# Mutational analysis of a minibinder against a universal stress protein

The target is a universal stress protein from Pseudomonadota.

Target sequence: MKKVLVAIDVARSSGNDTCIKTAQDIAGTMDGTLILLYAIEPIPRYIVPSMPAGVLAKRKFEAEEETRKLAAQYNCSDAVVREGRPATIILEYASEINADLIVLNSHDPGVARYFLGSVASRVVRRAHCSVHVVRQPDV

Starting binder sequence: MDRYRLVLRFTDLPGAGLWVAIIRRRRPDGSETPVGVFSVPYRRPEEIRELARAYRRLYRARAVEIFFE

A model of the two together, with the target as the first chain:
Amino acid sequence: MKKVLVAIDVARSSGNDTCIKTAQDIAGTMDGTLILLYAIEPIPRYIVPSMPAGVLAKRKFEAEEETRKLAAQYNCSDAVVREGRPATIILEYASEINADLIVLNSHDPGVARYFLGSVASRVVRRAHCSVHVVRQPDV
Amino acid sequence: MDRYRLVLRFTDLPGAGLWVAIIRRRRPDGSETPVGVFSVPYRRPEEIRELARAYRRLYRARAVEIFFE
């Protein structure tokens, strides 16, 4: 059975629904399953000691809660939250689950011929499976 | 009824072992607008046809044209 991995970022909530819907539609066409990965960028270590108490736990809890909500909304077969550099996490998790397709947002707006951001470009170049990058409409 | 086609122009990325295409809508007047990027490993060439079919439905195009450059 084909596995479609969709990776999302909390900072791009307006684009997440389009990205997940696209991945859901592709998975349906392939008779595959949809797996959701929520990537949390780590807070730089030199800032952590000055953060108010409980901020890291709250941040993680909110990511987990949002992931659960989106997984239910789009009927994902699995959903995970991982912390780390986004391209690294996406590539590692795709390999872990033996994903057949990775679906990402592009965070570059506009109409340029090469509108991939650094995360998407790195994933495209290094993935062992096919990758689809969804272009977000410019608002 | 949709009036445009999808155009996938694949180029090689041999260092990565991939073909990569920008997926474009082509309107009857010949203008093209990008809608996404698609990469396929060399070892999975059958996915080009399979996913082109999915993209035609996803983007509601009347046809898909595939080129290798």
């Amino acid at each position: 059975m084909k596995k479609v991995l969709v990776a999302i970022d909390v900072a791009r909530s307006s684009g997440n629904d389009t990205c997940i819907k696209t991945a859901q539609d592709i998975a349906g066409t392939m008779d595959g399953t949809l797996i959701l990965l929520y990537a949390i960028e780590p807070i730089p270590r030199y800032i952590v000691p000055s953060m108010p108490a409980g901020v890291l736990a709250k941040r993680k809890f909110e990511a987990e809660e949002e992931t659960r909500k989106l997984a239910a909304q789009y009927n994902c077969s699995d959903a995970v939250v991982r912390e780390g550099r986004p391209a690294t996490i996406i590539l590692e998790y795709a390999s872990e689950i033996n994903a057949d397709l990775i679906v990402l947002n592009s965070h570059d707006p506009g109409v340029a011929r090469y509108f991939l951001g650094s995360v998407a470009s790195r994933v495209v170049r290094r993935a062992h499976c096919s990758v689809h990058v969804v272009r977000q409409p410019d608002v | 009824m949709d009036r445009y086609r999808l155009v996938l122009r694949f180029t090689d990325l041999p260092g990565a072992g991939l073909w990569v295409a920008i997926i474009r809508r082509r309107r009857p007047d010949g203008s093209e607008t990008p809608v996404g990027v698609f990469s396929v490993p060399y070892r999975r060439p059958e996915e080009i046809r399979e996913l082109a079919r999915a993209y035609r439905r996803l983007y509601r195009a009347r046809a898909v044209e595939i080129f290798f450059e």

All structures and binding changes described here come from computational prediction, not from laboratory measurement.

## 1. V40S/I66V

When V40S/I66V is applied, predicted contact with the target persists essentially unchanged, so the starting design remains the reference. In binder strand 3, V40 only grazes target S130, whereas serine hydrogen-bonds to it. Position 66 stays clear of the interface. Packing gained by binder L18 and F38 may be offset by packing lost at A16 and L51.

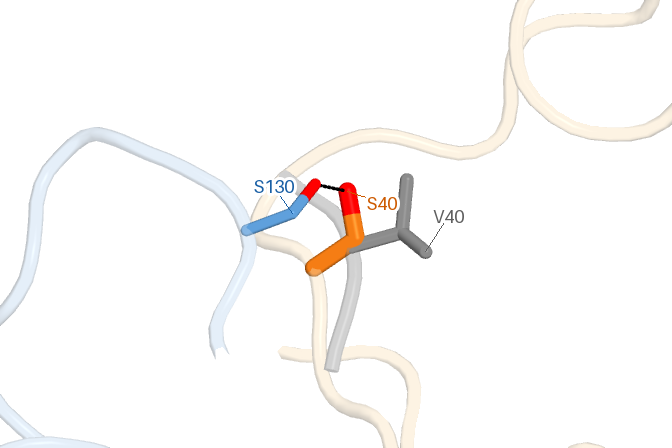
V40S beside target S130, with the old side chain gray, the new one orange and target residues blue. The close-ups each come from a single predicted structure, whose polar contacts are dashed; the discussion ignores those that don't recur across predictions.

## 2. I23H/R44K

The I23H/R44K variant is predicted to bind more weakly than the reference and is dropped. Binder I23 lies at the fringe of target H132, and R44 at the fringe of target D100 and H128. The variant cannot be placed reliably on the target, and such marginal contacts do not explain why.

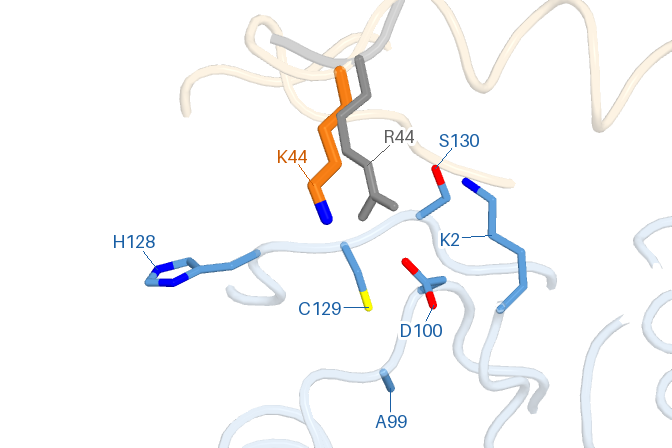
R44K near target D100 and H128.

## 3. P41N

Against the reference, P41N loses on predicted affinity and is discarded. P41, in binder strand 3, packs against target C129, while the asparagine variant has no dependable bound arrangement. Proline's rigid, nonpolar ring may both shape the strand and fit this surface.

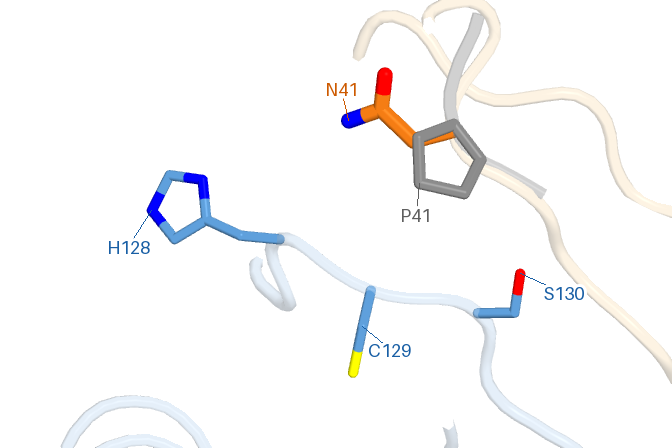
P41N with target H128, C129 and S130.

## 4. G36Q/Y55Q

With G36Q/Y55Q, binding is expected to weaken, and the reference stands. Binder G36 skims target V133 and R135, and Y55, in the binder's helix, packs against and hydrogen-bonds to target H132. The variant's placement is uncertain. Crowding at position 36 and loss of the aromatic ring are both plausible causes.

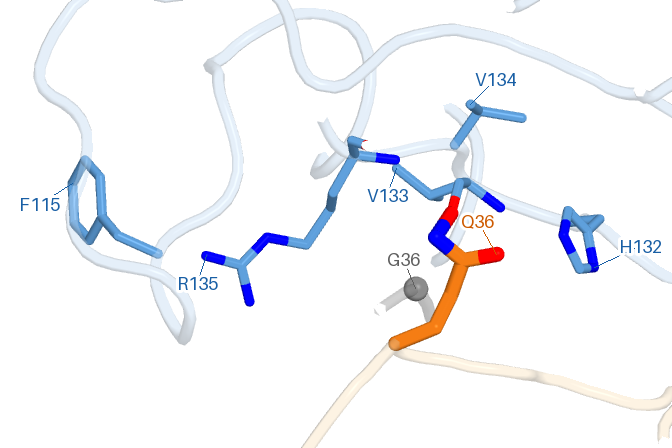
G36Q near target V133 and R135.

## 5. L18R

Set against the reference, L18R is predicted to be a far stronger binder and becomes the new reference. L18, in binder strand 2, packs against target R125. Arginine keeps this contact, adds packing on target A127, and hydrogen-bonds to the backbone of target V124, A127 and C129. Its guanidinium group probably suits the carbonyls exposed where the target's helix gives way to a loop. Binder L13 and F38 also gain packing, on target R125 and S130 respectively.

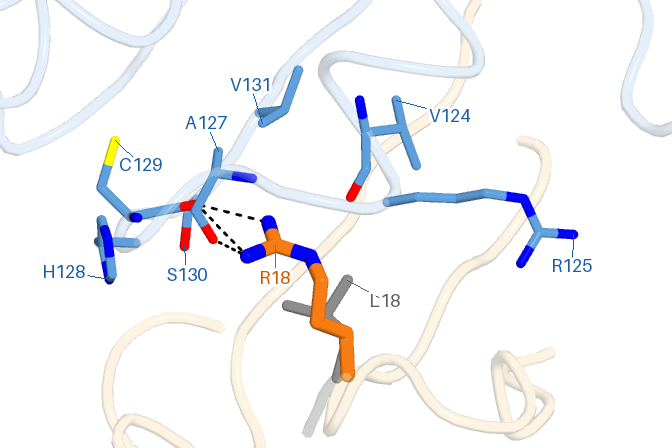
L18R with target V124, R125, A127 and C129.

## 6. G36F/S39K

G36F/S39K loses heavily on modelled affinity and is not retained. In the reference, G36 has little target contact, while binder S39 pairs backbone to backbone with target V131. No reliable complex emerges for the variant. Large side chains may obstruct pairing between binder strand 3 and the target's strand, although neither mutation is isolated.

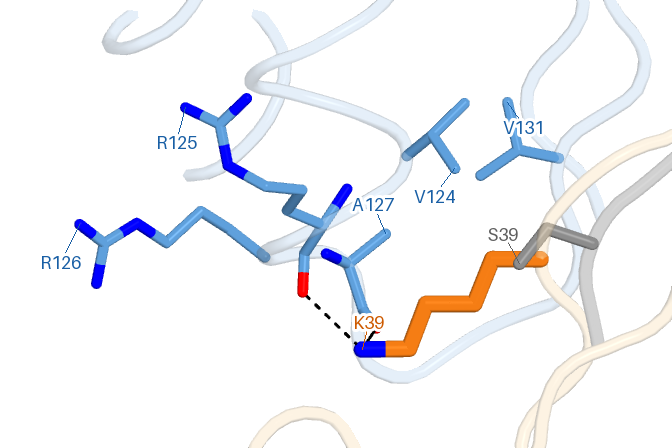
S39K near target V124, R125 and V131.

## 7. I22V/L51Y

When I22V/L51Y is applied, binding should strengthen according to the prediction, and this design becomes the reference. At binder position 22, valine packs against target Y114 and F115, as isoleucine does. In the helix, L51 reaches only target M30, whereas tyrosine also covers target I26 and L101. Binder E47 gains a salt bridge to target K2, and E50 gains packing on target M30. Broader hydrophobic coverage is a plausible explanation, but the two mutations are not tested separately.

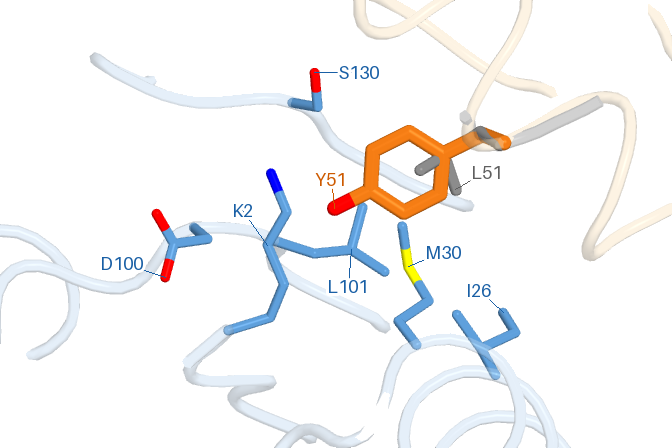
L51Y with target I26, M30 and L101.

## 8. P41R/Y55M

The P41R/Y55M variant is a weaker predicted binder than the reference and is set aside. Arginine trades proline's packing on target C129 and S130 for packing and a backbone hydrogen bond at target H128, while binder R43 loses its own bond there. Methionine preserves packing on target I26 and H132 but lacks tyrosine's hydrogen bond to H132. Binder Y51 picks up a bond to that histidine, apparently without making up the deficit.

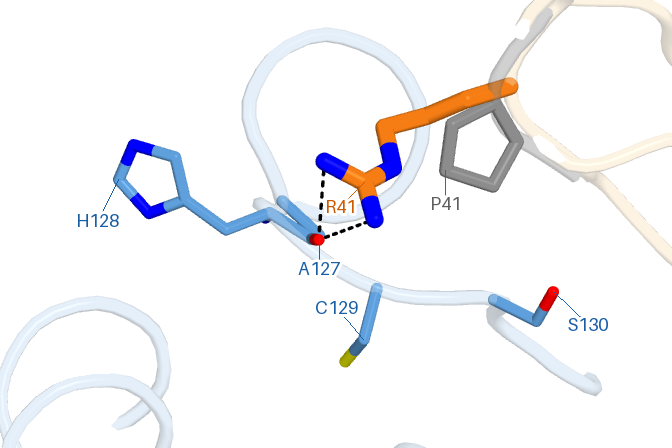
P41R with target H128, C129 and S130.

## 9. A16Q/R18Q

Against the reference, A16Q/R18Q loses on computed affinity and is dropped. At binder loop position 16, glutamine packs against target R125 just as alanine does. At position 18, it keeps the hydrogen bond to the target A127 backbone but gives up those to V124 and C129, along with arginine's packing. The shorter, neutral side chain probably cannot span this site, though A16Q may also contribute.

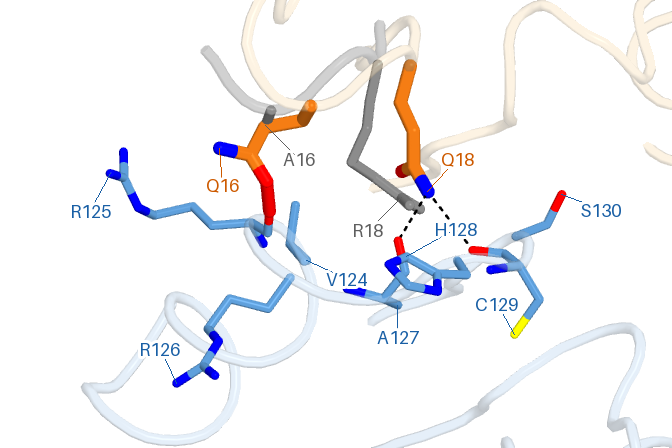
A16Q/R18Q with target V124, R125, A127 and C129.

## 10. A54R

With A54R, predicted binding stays about level, and the reference is kept. A54, in the binder's helix, packs against target T29. Arginine adds a hydrogen bond to T29 and packing on target M30, but binder E47 and E50 lose their salt bridges to target K2. These changes may cancel.

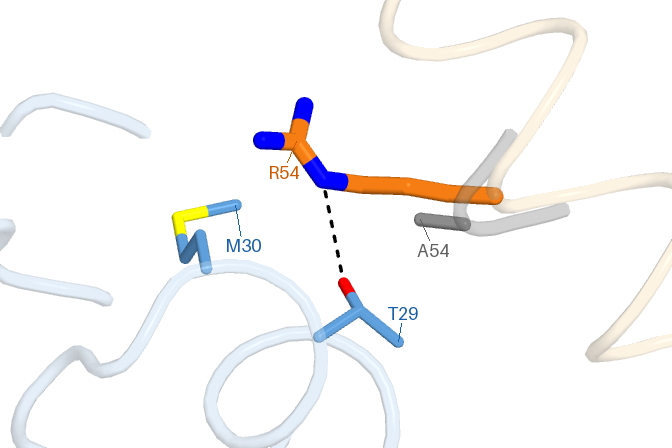
A54R with target T29 and M30.

## 11. F38W

Compared with the reference, F38W is predicted to be a much weaker binder and is discarded. F38, in binder strand 3, packs against target S130, whereas tryptophan only brushes target S130, V131 and H132. Binder Y51 loses target I26 and instead hydrogen-bonds to the target D100 backbone, and binder E50 loses target M30. The larger ring may disturb how the neighboring helix sits.

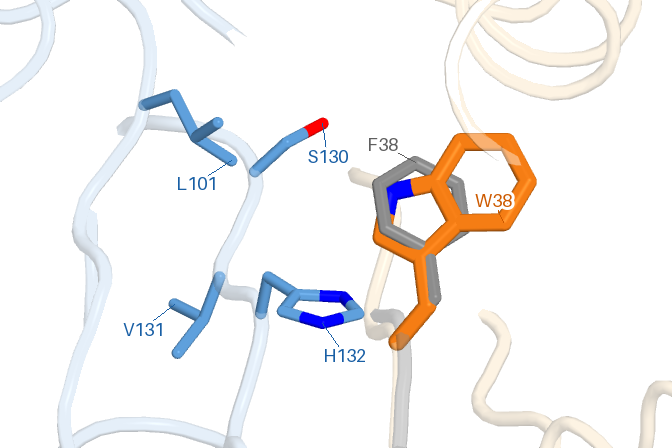
F38W near target L101, S130, V131 and H132.

## 12. S39A

S39A roughly ties with the reference on predicted affinity and is not adopted. Alanine retains serine's backbone pairing with target V131, although binder R18 loses packing on target V124 and R125. The hydroxyl therefore appears dispensable. Together with the lysine-containing design, this suggests that small size matters more here than polarity.

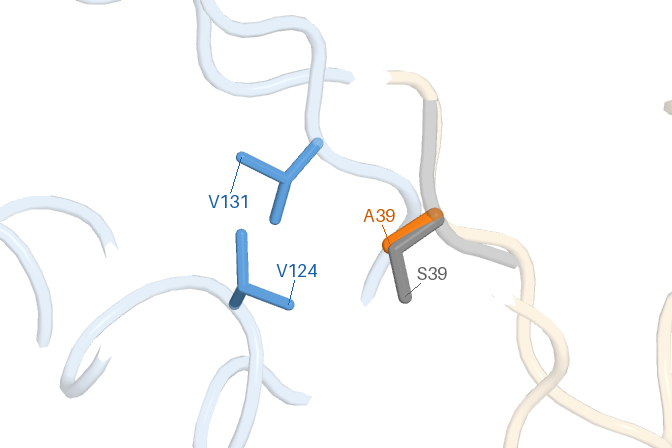
S39A with target V124 and V131.

## 13. E47T/Y51T

When E47T/Y51T is applied, binding is expected to weaken sharply, so the reference stands. T47 keeps glutamate's hydrogen bond to target S130 but cannot form the salt bridge to target K2. T51 loses all of tyrosine's packing on target I26, M30 and L101. The short threonines probably leave the helix poorly anchored, with each one's share unresolved.

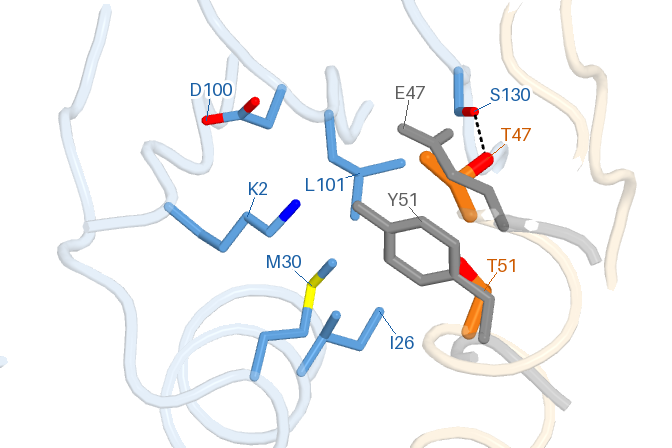
E47T/Y51T with target K2, I26, M30, L101 and S130.

## 14. R18W

The R18W variant is a far weaker binder than the reference in the prediction and is dropped. Tryptophan packs against target A127 and H128 but makes none of arginine's hydrogen bonds to the target backbone. With the leucine and glutamine results, this suggests that the site needs long-reaching hydrogen-bond donors, which bulk cannot replace.

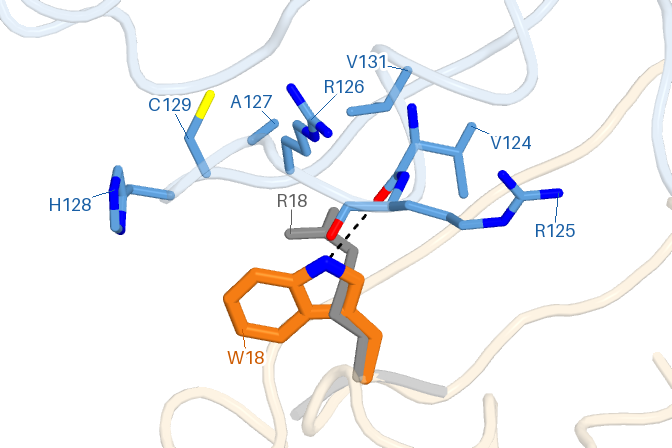
R18W with target V124, A127, H128 and C129.

## 15. V37A/Y55E

Against the reference, V37A/Y55E loses by a wide margin on predicted affinity and is set aside. Alanine keeps the backbone pairing with target V133 but loses valine's packing on target L116 and V133. Glutamate still hydrogen-bonds to target H132, but without tyrosine's packing on it and on target I26. Polar bonds thus survive at both positions, which points to lost nonpolar contact as the likely cause.

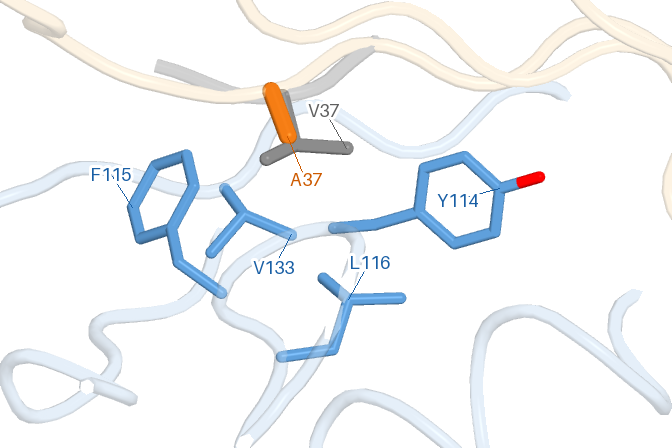
V37A with target L116 and V133.

## 16. P14E/V22F

With P14E/V22F, the modelled interaction weakens, and the reference is retained. Binder P14 makes a backbone hydrogen bond to target R125, which glutamate hardly reaches despite its opposite charge. V22 packs against target Y114 and F115, whereas phenylalanine only grazes F115. Binder T11 and V20 also lose target Y114. A reshaped loop or an oversized ring could be responsible.

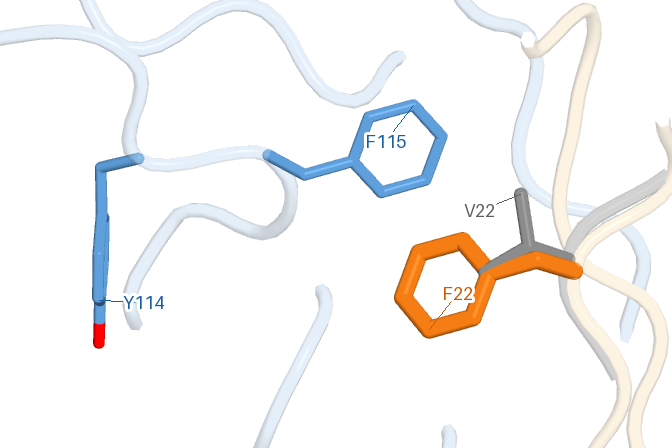
V22F with target Y114 and F115.

## 17. R57K

The R57K variant is predicted to be about equivalent to the reference and is not carried forward. Both side chains extend from the binder's helix and make only glancing contact with target T29. A charge-conserving swap at this edge position probably matters little.

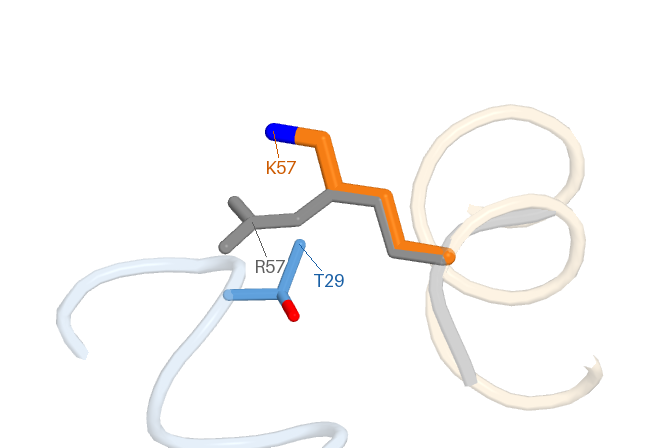
R57K near target T29.

## 18. T11I

T11I approximately ties on computed affinity, leaving the reference in place. T11, in binder strand 1, hydrogen-bonds to target Y114, while isoleucine makes no lasting target contact. That bond appears to contribute little.

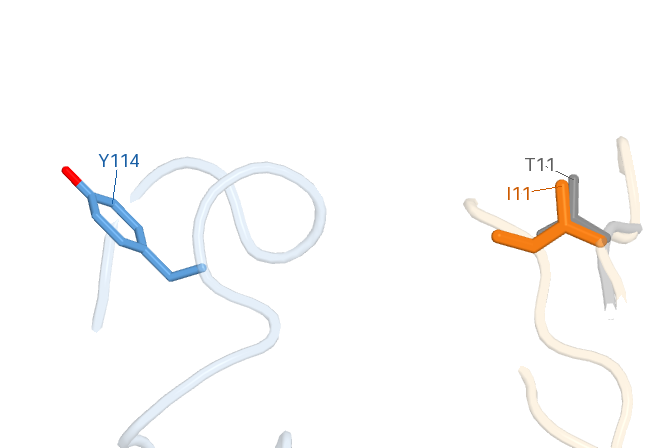
T11I near target Y114.

## Final design and target preferences

The best design carries L18R/I22V/L51Y. It is predicted to bind far more strongly than the starting design, with a confidently modelled interface.

Final binder sequence: MDRYRLVLRFTDLPGAGRWVAVIRRRRPDGSETPVGVFSVPYRRPEEIREYARAYRRLYRARAVEIFFE

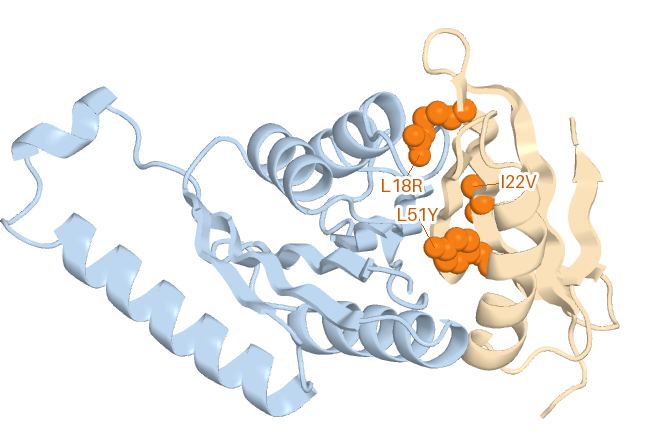
The final complex, with the target pale blue, the binder pale orange and side chains that differ from the start as orange spheres.

The predictions favor arginine at binder position 18, donating hydrogen bonds to the backbone of target V124, A127 and C129. They also favor a binder strand paired with target V131 and V133, carrying valine at 37, phenylalanine at 38, a small residue at 39 and proline at 41. On the helix, they favor Y51 and Y55 over target I26, M30, L101 and H132, with E47 near target K2. A compact aliphatic residue at 22 appears to suit target Y114 and F115. Evidence for positions 22, 37, 47, 51 and 55 comes only from paired mutations.

The predictions argue against tryptophan at 18 or 38 and asparagine at 41. Less directly, they disfavor bulk at 22, 36 or 39 and trimming the nonpolar side chains at 37, 51 or 55. Adding or removing a peripheral hydrogen bond, as at binder positions 11, 40 and 54, makes little predicted difference.